Researcher: The target is the type I restriction-modification system subunit M N-terminal domain-containing protein from Gammaproteobacteria, possibly just one domain of it: MAIKKSELYSSLWKSCDELRGGMDASQYKDYVLVLLFVKYVSDKYAGDPNSLIEVPEGGSFADMVALKGDKEIGDKINKIIARLAEANNLTGVIDVADFNDQERLGKGKEMVDRLSNLVSIFNSPGLDFRSNRAQGDDILGDAYEYLR

The starting design is a 94-residue minibinder: MSERERRRKRVLAALLYYITFKFFKKLFDFIEERGGGNEEVMEELLEMFISSLDHAEELVRNPPSGDKEVYEKLIKEFIKALGRKAARFLDKLQ

Structure prediction before any mutation:
């Protein structure tokens, strides 16, 4: 059964918000928005020679997934975002959150676990932007695409 | 498609994504300042954000005919669409 998009975003936000801890609400939403953007462009464009957005080596969401458990995860996530931003003239736009901020994200294992869990939320199988529409239903999906 | 056309589409897409990201960040900030950001509101904002990125991609890949005038008109229409989405969303919060 396909998950409705509204249920997907409700689950996404709720899971992310449970990891917020004592973080400032305005800063927390910046982490979520940036991760969602990187996930979106990675799903849409990574490895695509006809991409509208360049996803450089070391600048993809998959590179973030590879960092789960890494003791330097916060600094390395910042570098991944910076590479993506620089490749697309998005510096100062998508790199506003500091994923290595120990005041907000905790220290040592606390930061590693929080960021690893946050990345895992965006790595969920239901959150997949490679398709152009809601998944799913053969006849209804085909009819909808035709009538559009 | 020529390399010049491919490069122009990438520049346009980056610009529309820039606009979308800045717009939604300001909209999020505005909602948080008013204290109106409950779970349902925030999930709808995330959905609107993704829908707007999809819209931008569609416009870049499938523009109306024309060349220079199409890109300026496309940018203006996209900005208006963002404004309409925000206005409808804010009306629902009242």

Where do they meet?

Modeller: Everything I say about structures and binding is computed, not measured. The binder's first two helices lie across a largely helical target surface, including Tyr9, Trp13, Leu33, Leu36, Phe37 and Tyr40, bordered by loops carrying Leu52 and Val93. Each step is compared with the reference, the best design so far.

Researcher: Binder Ala13 rests on target Leu52, and binder Phe49 on target Leu33, Leu36 and Phe37. Suppose A13G/F49Y were present. Would this be a poorer binder?

Modeller: Yes, a poorer one, by prediction. Gly13 only grazes the target, while Tyr49 hydrogen-bonds to target Leu33's backbone but leaves Phe37. Lost packing may be responsible, and glycine also tends to destabilize helices.

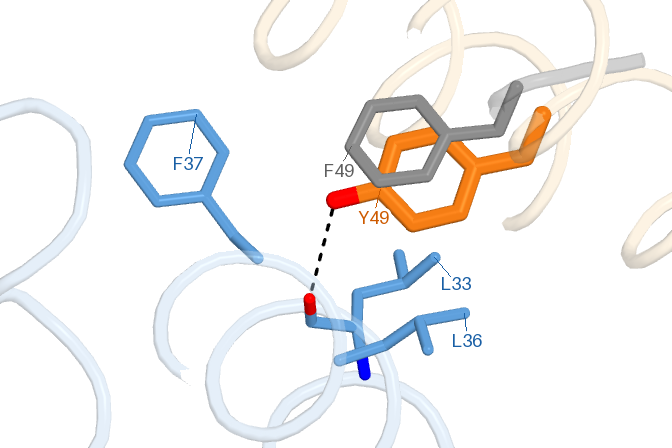
F49Y beside target Leu33, Leu36 and Phe37, with the old side chain gray, the new one orange and target residues blue. Only one of the repeated predictions is pictured each time, with dashes for its possible hydrogen bonds; some don't hold up in repeat predictions, and the text doesn't count them.

Researcher: Binder Arg10 hydrogen-bonds to target Ser51, while binder Tyr17 and Leu53 both contact target Phe37 and Tyr40. Does R10Q/Y17K/L53I favour binding or disfavour it?

Modeller: The prediction strongly disfavours it, and no reliable placement emerges. Putting lysine's charge in a hydrophobic patch is one plausible cause.

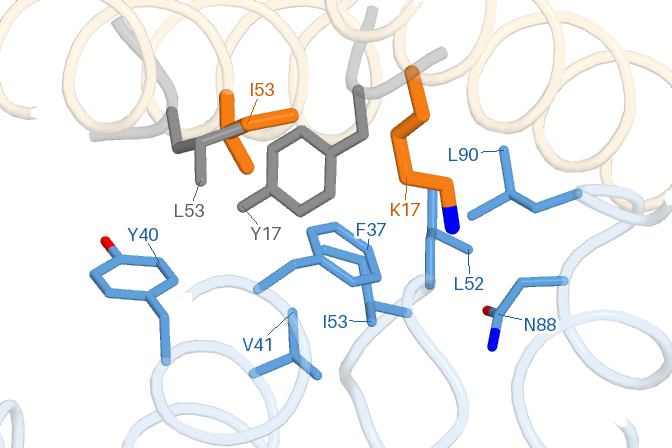
Y17K/L53I with target Phe37, Tyr40 and Ile53.

Researcher: Is L46D/L53F something I'd regret ordering? Binder Leu46 sits against target Trp13, Val32 and Leu36, and binder Leu53 against target Phe37 and Tyr40.

Modeller: Probably; predicted binding gets much worse. Phe53 keeps both partners, but Asp46 touches only target Tyr9 and Leu36. A carboxylate likely pays heavily for shedding water there.

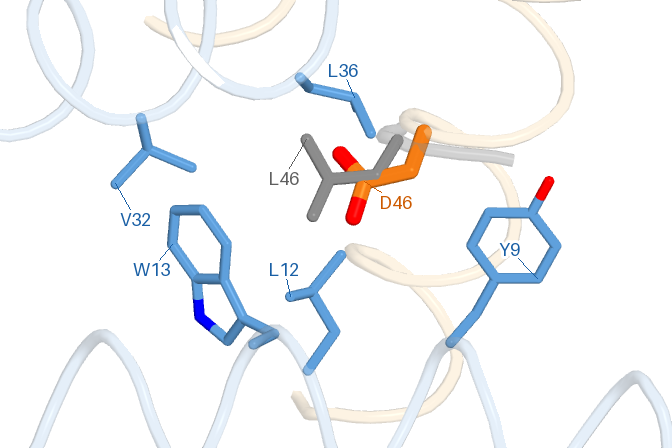
L46D among target Tyr9, Trp13, Val32 and Leu36.

Researcher: Binder Phe28 lies on target Lys29 and Leu33. If we change it along with Leu53, as F28W/L53A, does the binder hold on any differently?

Modeller: Yes, it is predicted to lose much of its hold. Trp28 adds target Tyr28 and Val32, but Ala53 no longer reaches target Phe37, possibly leaving a cavity.

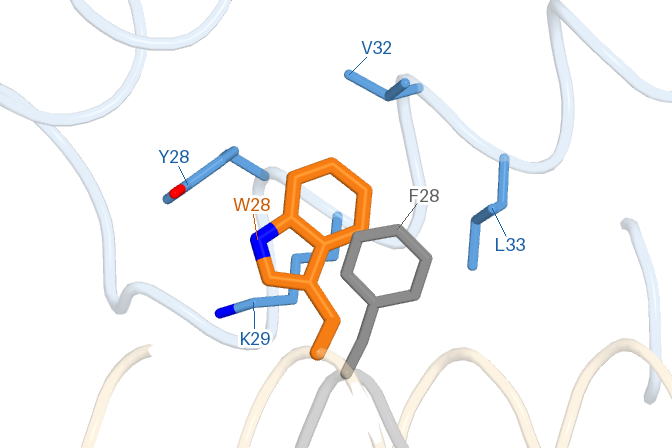
F28W with target Tyr28, Lys29, Val32 and Leu33.

Researcher: Binder Arg6 skims target Pro49 and Asn50. Binder Glu57 forms a salt bridge with target Lys44 and a hydrogen bond with Tyr45. Would R6K/E57R make a poorer binder?

Modeller: Yes, a far poorer one in the model. Lys6 stays peripheral, whereas Arg57 loses both bonds and brings positive charge beside target Lys44. Repulsion is the likely problem.

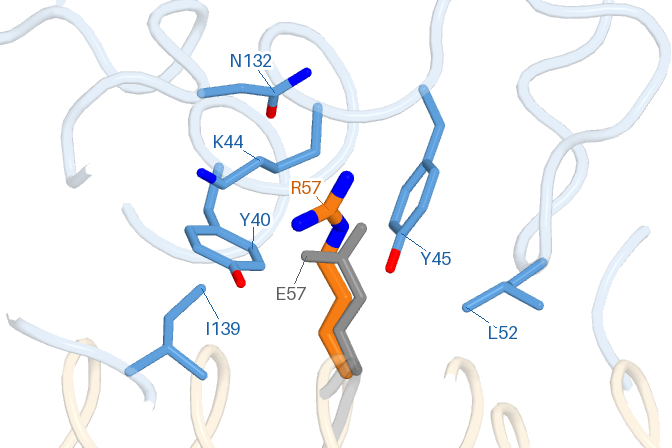
E57R near target Lys44, Tyr45 and Leu52.

Researcher: Does K22H/K25G/L46K favour binding? Besides Leu46, it replaces binder Lys22, which touches target Val93, and Lys25, which pairs with target Asp30.

Modeller: It is computed to disfavour binding heavily, leaving no trustworthy pose. Charge at binder position 46 is again suspect, though the removed salt bridge and new helical glycine could contribute.

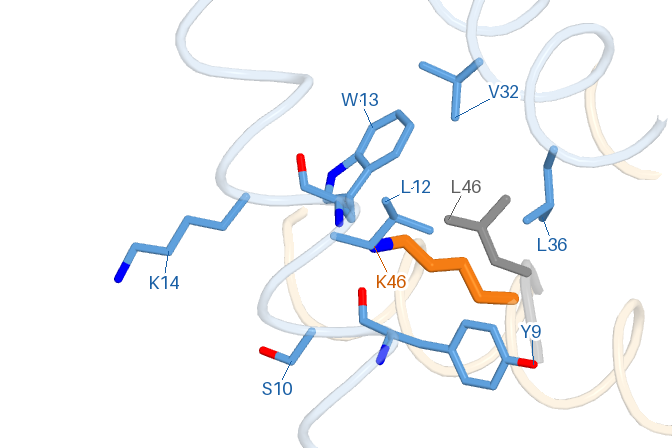
L46K laid onto the earlier design's pose, near target Trp13, Val32 and Leu36.

Researcher: Would I regret ordering F28Y/I50V? Binder Phe28 touches target Lys29 and Leu33, and binder Ile50 meets target Tyr9, Leu36, Tyr40 and Phe129.

Modeller: Not really; expected binding is about unchanged, and the reference stays. Val50 keeps all four partners, so slightly less bulk seems acceptable. Tyr28 trades target Leu33 for Ala25 and Ser26.

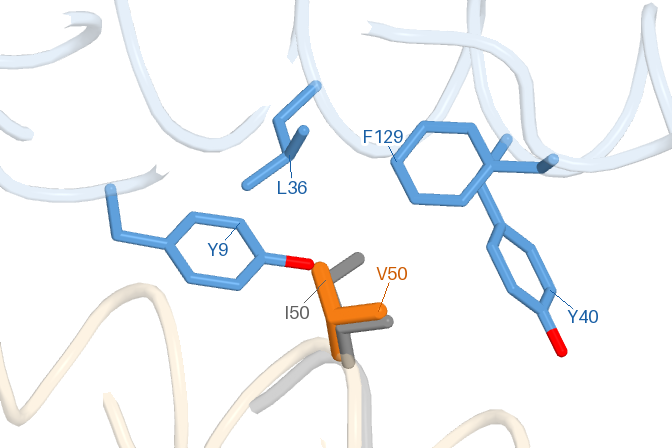
I50V with target Tyr9, Leu36, Tyr40 and Phe129.

Researcher: Binder Glu32 just brushes target Ala25 and Lys29, and binder Leu46 has its hydrophobic neighbours. If we swap in E32M/L46R, does the hold change?

Modeller: Yes, the predicted hold is far weaker, with no dependable pose. Each charged replacement of Leu46 has now accompanied a large drop, suggesting that this pocket rejects charge, although none comes alone.

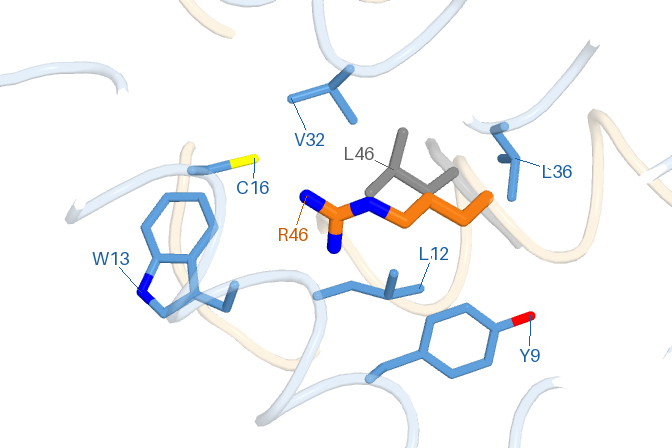
L46R with target Leu12, Trp13, Val32 and Leu36.

Researcher: Binder Arg6 hardly reaches the target, Gly36 sits in a loop without steady contact, and Glu43 touches target Tyr9 and hydrogen-bonds to Ser10. Suppose R6L/G36K/E43G were present. Would it be a poorer binder?

Modeller: No, it is predicted to be better, and becomes the reference. Leu6 settles against target Asn50, Lys36 makes no lasting contact, and Gly43 gives up the hydrogen bond. These contacts don't clearly explain the gain, and no single mutation can take credit.

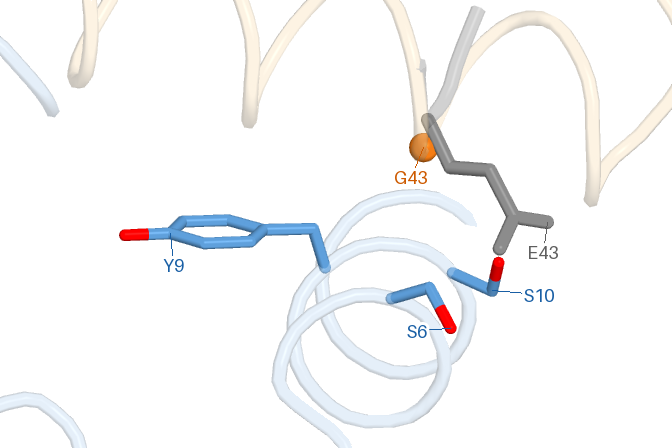
E43G beside target Ser6, Tyr9 and Ser10.

Researcher: In this reference, binder Lys25 pairs with target Asp30, binder Leu46 also reaches target Tyr9 and Leu12, and binder Glu47 touches target Lys5, Ser6 and Tyr9. Does K25Y/L46V/E47V favour binding or disfavour it?

Modeller: Neither, the prediction suggests, so it isn't kept. Val46 nearly loses contact, and Val47 keeps only target Tyr9. Tyr25 packs against target Lys29, Leu33 and Val96 and hydrogen-bonds to Val93's backbone, perhaps compensating.

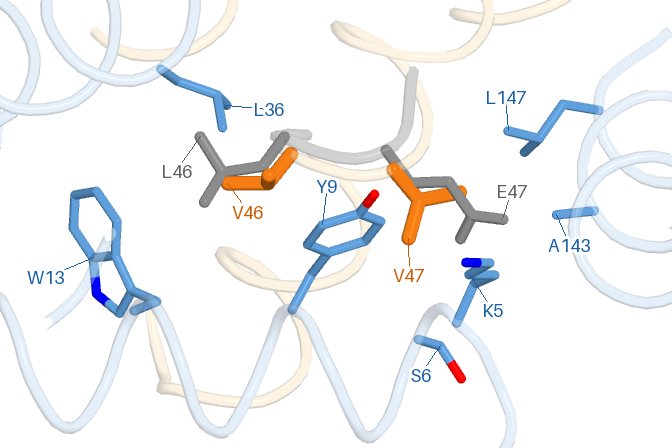
L46V/E47V with target Lys5, Tyr9, Trp13 and Leu36.

Researcher: Is R10H/L46I an order I'd regret? Along with Leu46, it replaces binder Arg10, which now bonds to target Ser51 and Glu54.

Modeller: Not really; modelled binding is much the same, and the reference stands. His10 exchanges those bonds for contact with target Ile53, so they seem dispensable. Ile46 keeps hydrophobic packing on target Tyr9, Trp13 and Leu36.

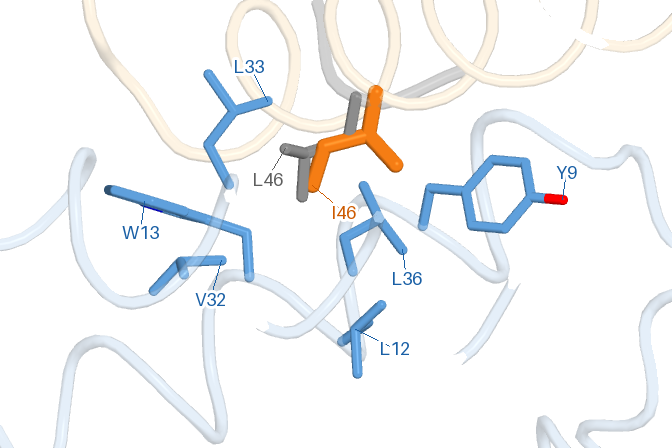
L46I among target Tyr9, Trp13 and Leu36.

Researcher: Binder Glu32 now rests on target Ala25, and binder Arg61 pairs with target Asp48 and touches Leu52. Does E32D/R61K hold on any differently?

Modeller: Not really; the computed hold is similar, so we keep the reference. The pose shifts, Asp32 hydrogen-bonds to target Ser26's backbone, and Lys61 retains only target Leu52. These edge positions appear tolerant of like-for-like changes.

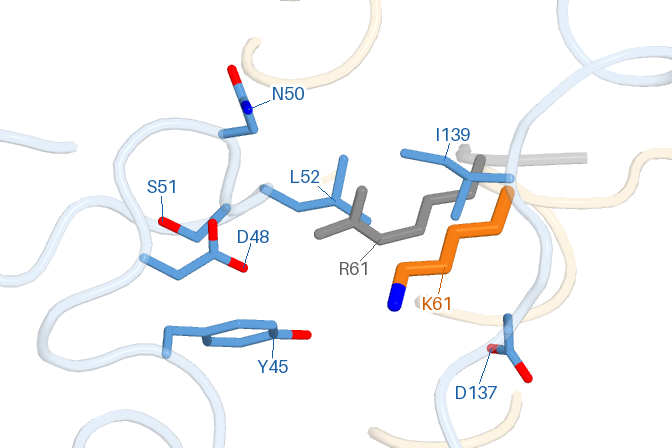
R61K near target Asp48 and Leu52.

Researcher: Binder Phe21 nestles among target Leu33, Val34, Phe37, Val93 and Ile94. Binder Phe49 touches target Leu33 and Leu36, and binder Asp54 bonds to target Tyr40 and Lys44. Would F21Q/F49W/D54E make a poorer binder?

Modeller: Yes, a poorer one, as predicted structures have it. Gln21 keeps only target Val93, and Glu54 loses the hydrogen bonds and salt bridge. Either loss could outweigh Trp49 reaching target Phe37.

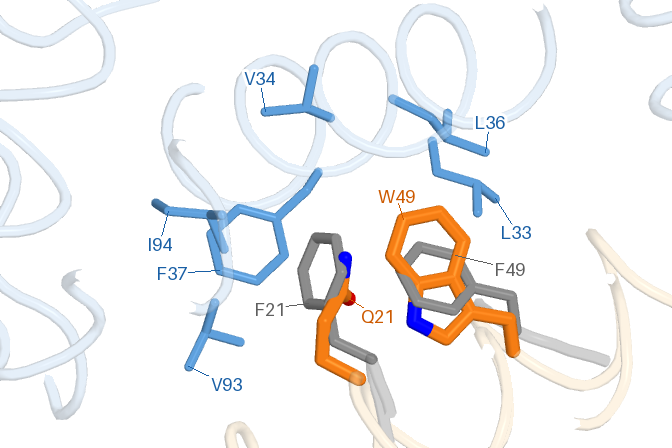
F21Q/F49W with target Leu33, Phe37, Val93 and Ile94.

Researcher: Binder Ala13 touches target Leu52, while binder Tyr17 contacts target Phe37 and Ile53 and hydrogen-bonds to Tyr45. Does A13Y/Y17I favour binding or disfavour it?

Modeller: The prediction favours it, making this the new reference. Tyr13 takes over the bond to target Tyr45 and packs against Tyr45, Leu52 and Ile53. Ile17 keeps target Phe37 and Ile53 and adds Leu90. One helical turn apart, the two may work together, relocating the tyrosine while keeping the patch covered.

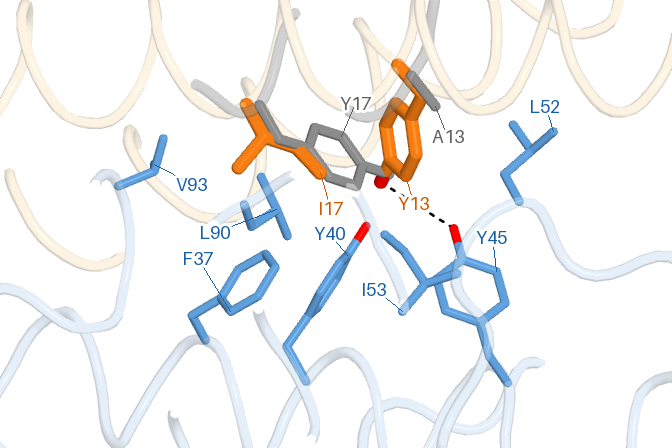
A13Y/Y17I with target Phe37, Tyr45, Leu52, Ile53 and Leu90.

Researcher: Binder Glu39 touches target Lys14, binder Leu46 still fills its pocket, and binder Ser51 has no steady partner. Would I regret E39S/L46M/S51D?

Modeller: Not really; predicted binding holds level, and the reference stays. Ser39 hydrogen-bonds to target Ser10, and Asp51 only skims target Lys5. Met46 keeps all of leucine's partners except target Tyr9, so it seems an adequate hydrophobic substitute.

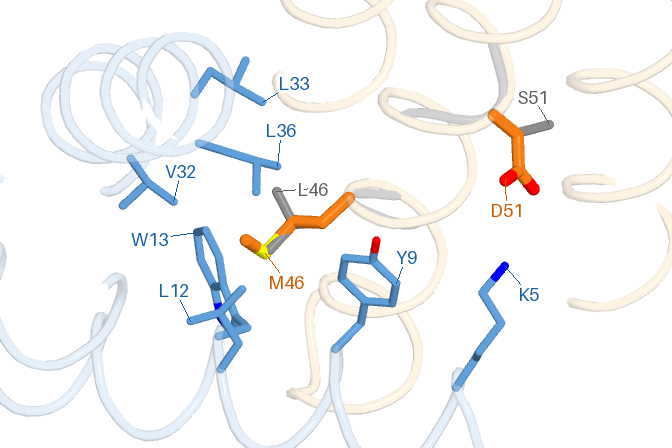
L46M/S51D with target Lys5, Leu12, Trp13 and Leu36.

Researcher: Binder Tyr18 touches target Val93, and binder Phe30 makes no regular contact. If we change both with Leu46, as Y18S/F30Y/L46M, does the hold differ?

Modeller: Not really; it is expected to stay about the same, so nothing is carried forward. Ser18 still meets target Val93, suggesting the ring isn't needed. Tyr30 remains unengaged, and Met46 packs as in the previous step.

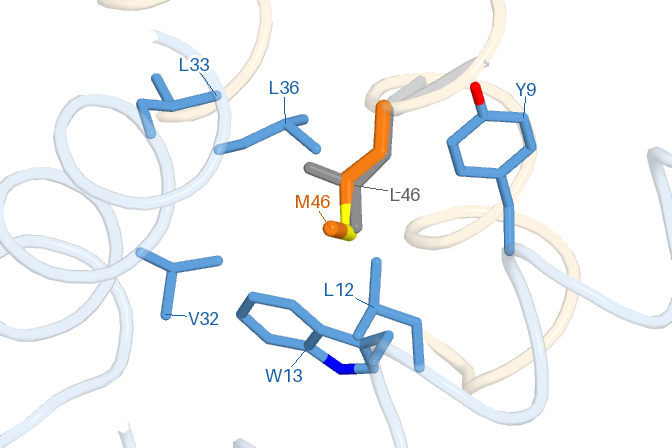
L46M with target Leu12, Trp13, Val32 and Leu36.

Researcher: Which design comes out best overall?

Modeller: The one carrying R6L/A13Y/Y17I/G36K/E43G, which has a confidently modelled interface and better predicted binding than the start: MSERELRRKRVLYALLIYITFKFFKKLFDFIEERGKGNEEVMGELLEMFISSLDHAEELVRNPPSGDKEVYEKLIKEFIKALGRKAARFLDKLQ

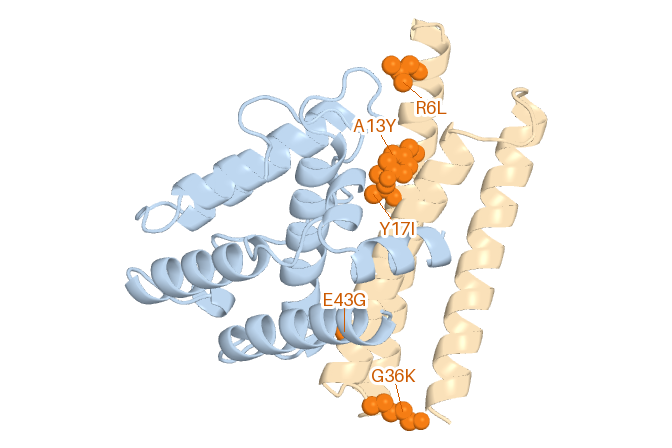
The final complex, with the target pale blue, the binder pale orange and side chains that differ from the start as orange spheres.

Researcher: What does this target want from a binder?

Modeller: The predictions favour a hydrophobic centre, with binder Phe21, Leu46, Phe49, Ile50 and Leu53 covering the target's Leu33, Leu36, Phe37 and their neighbours. Binder position 46 accepts isoleucine, methionine or, with possible compensation, valine, and position 50 accepts valine. Tyr13 with Ile17 suits the region around target Tyr45 and Ile53, while binder Asp54 and Glu57 supply negative charge opposite target Lys44.

They argue against charge at binder positions 17 and 46, a positive residue at 57, and a polar one at 21. Every design replacing binder Phe49 or Leu53 also fares worse. Since mutations always come in groups, each of these preferences is an inference.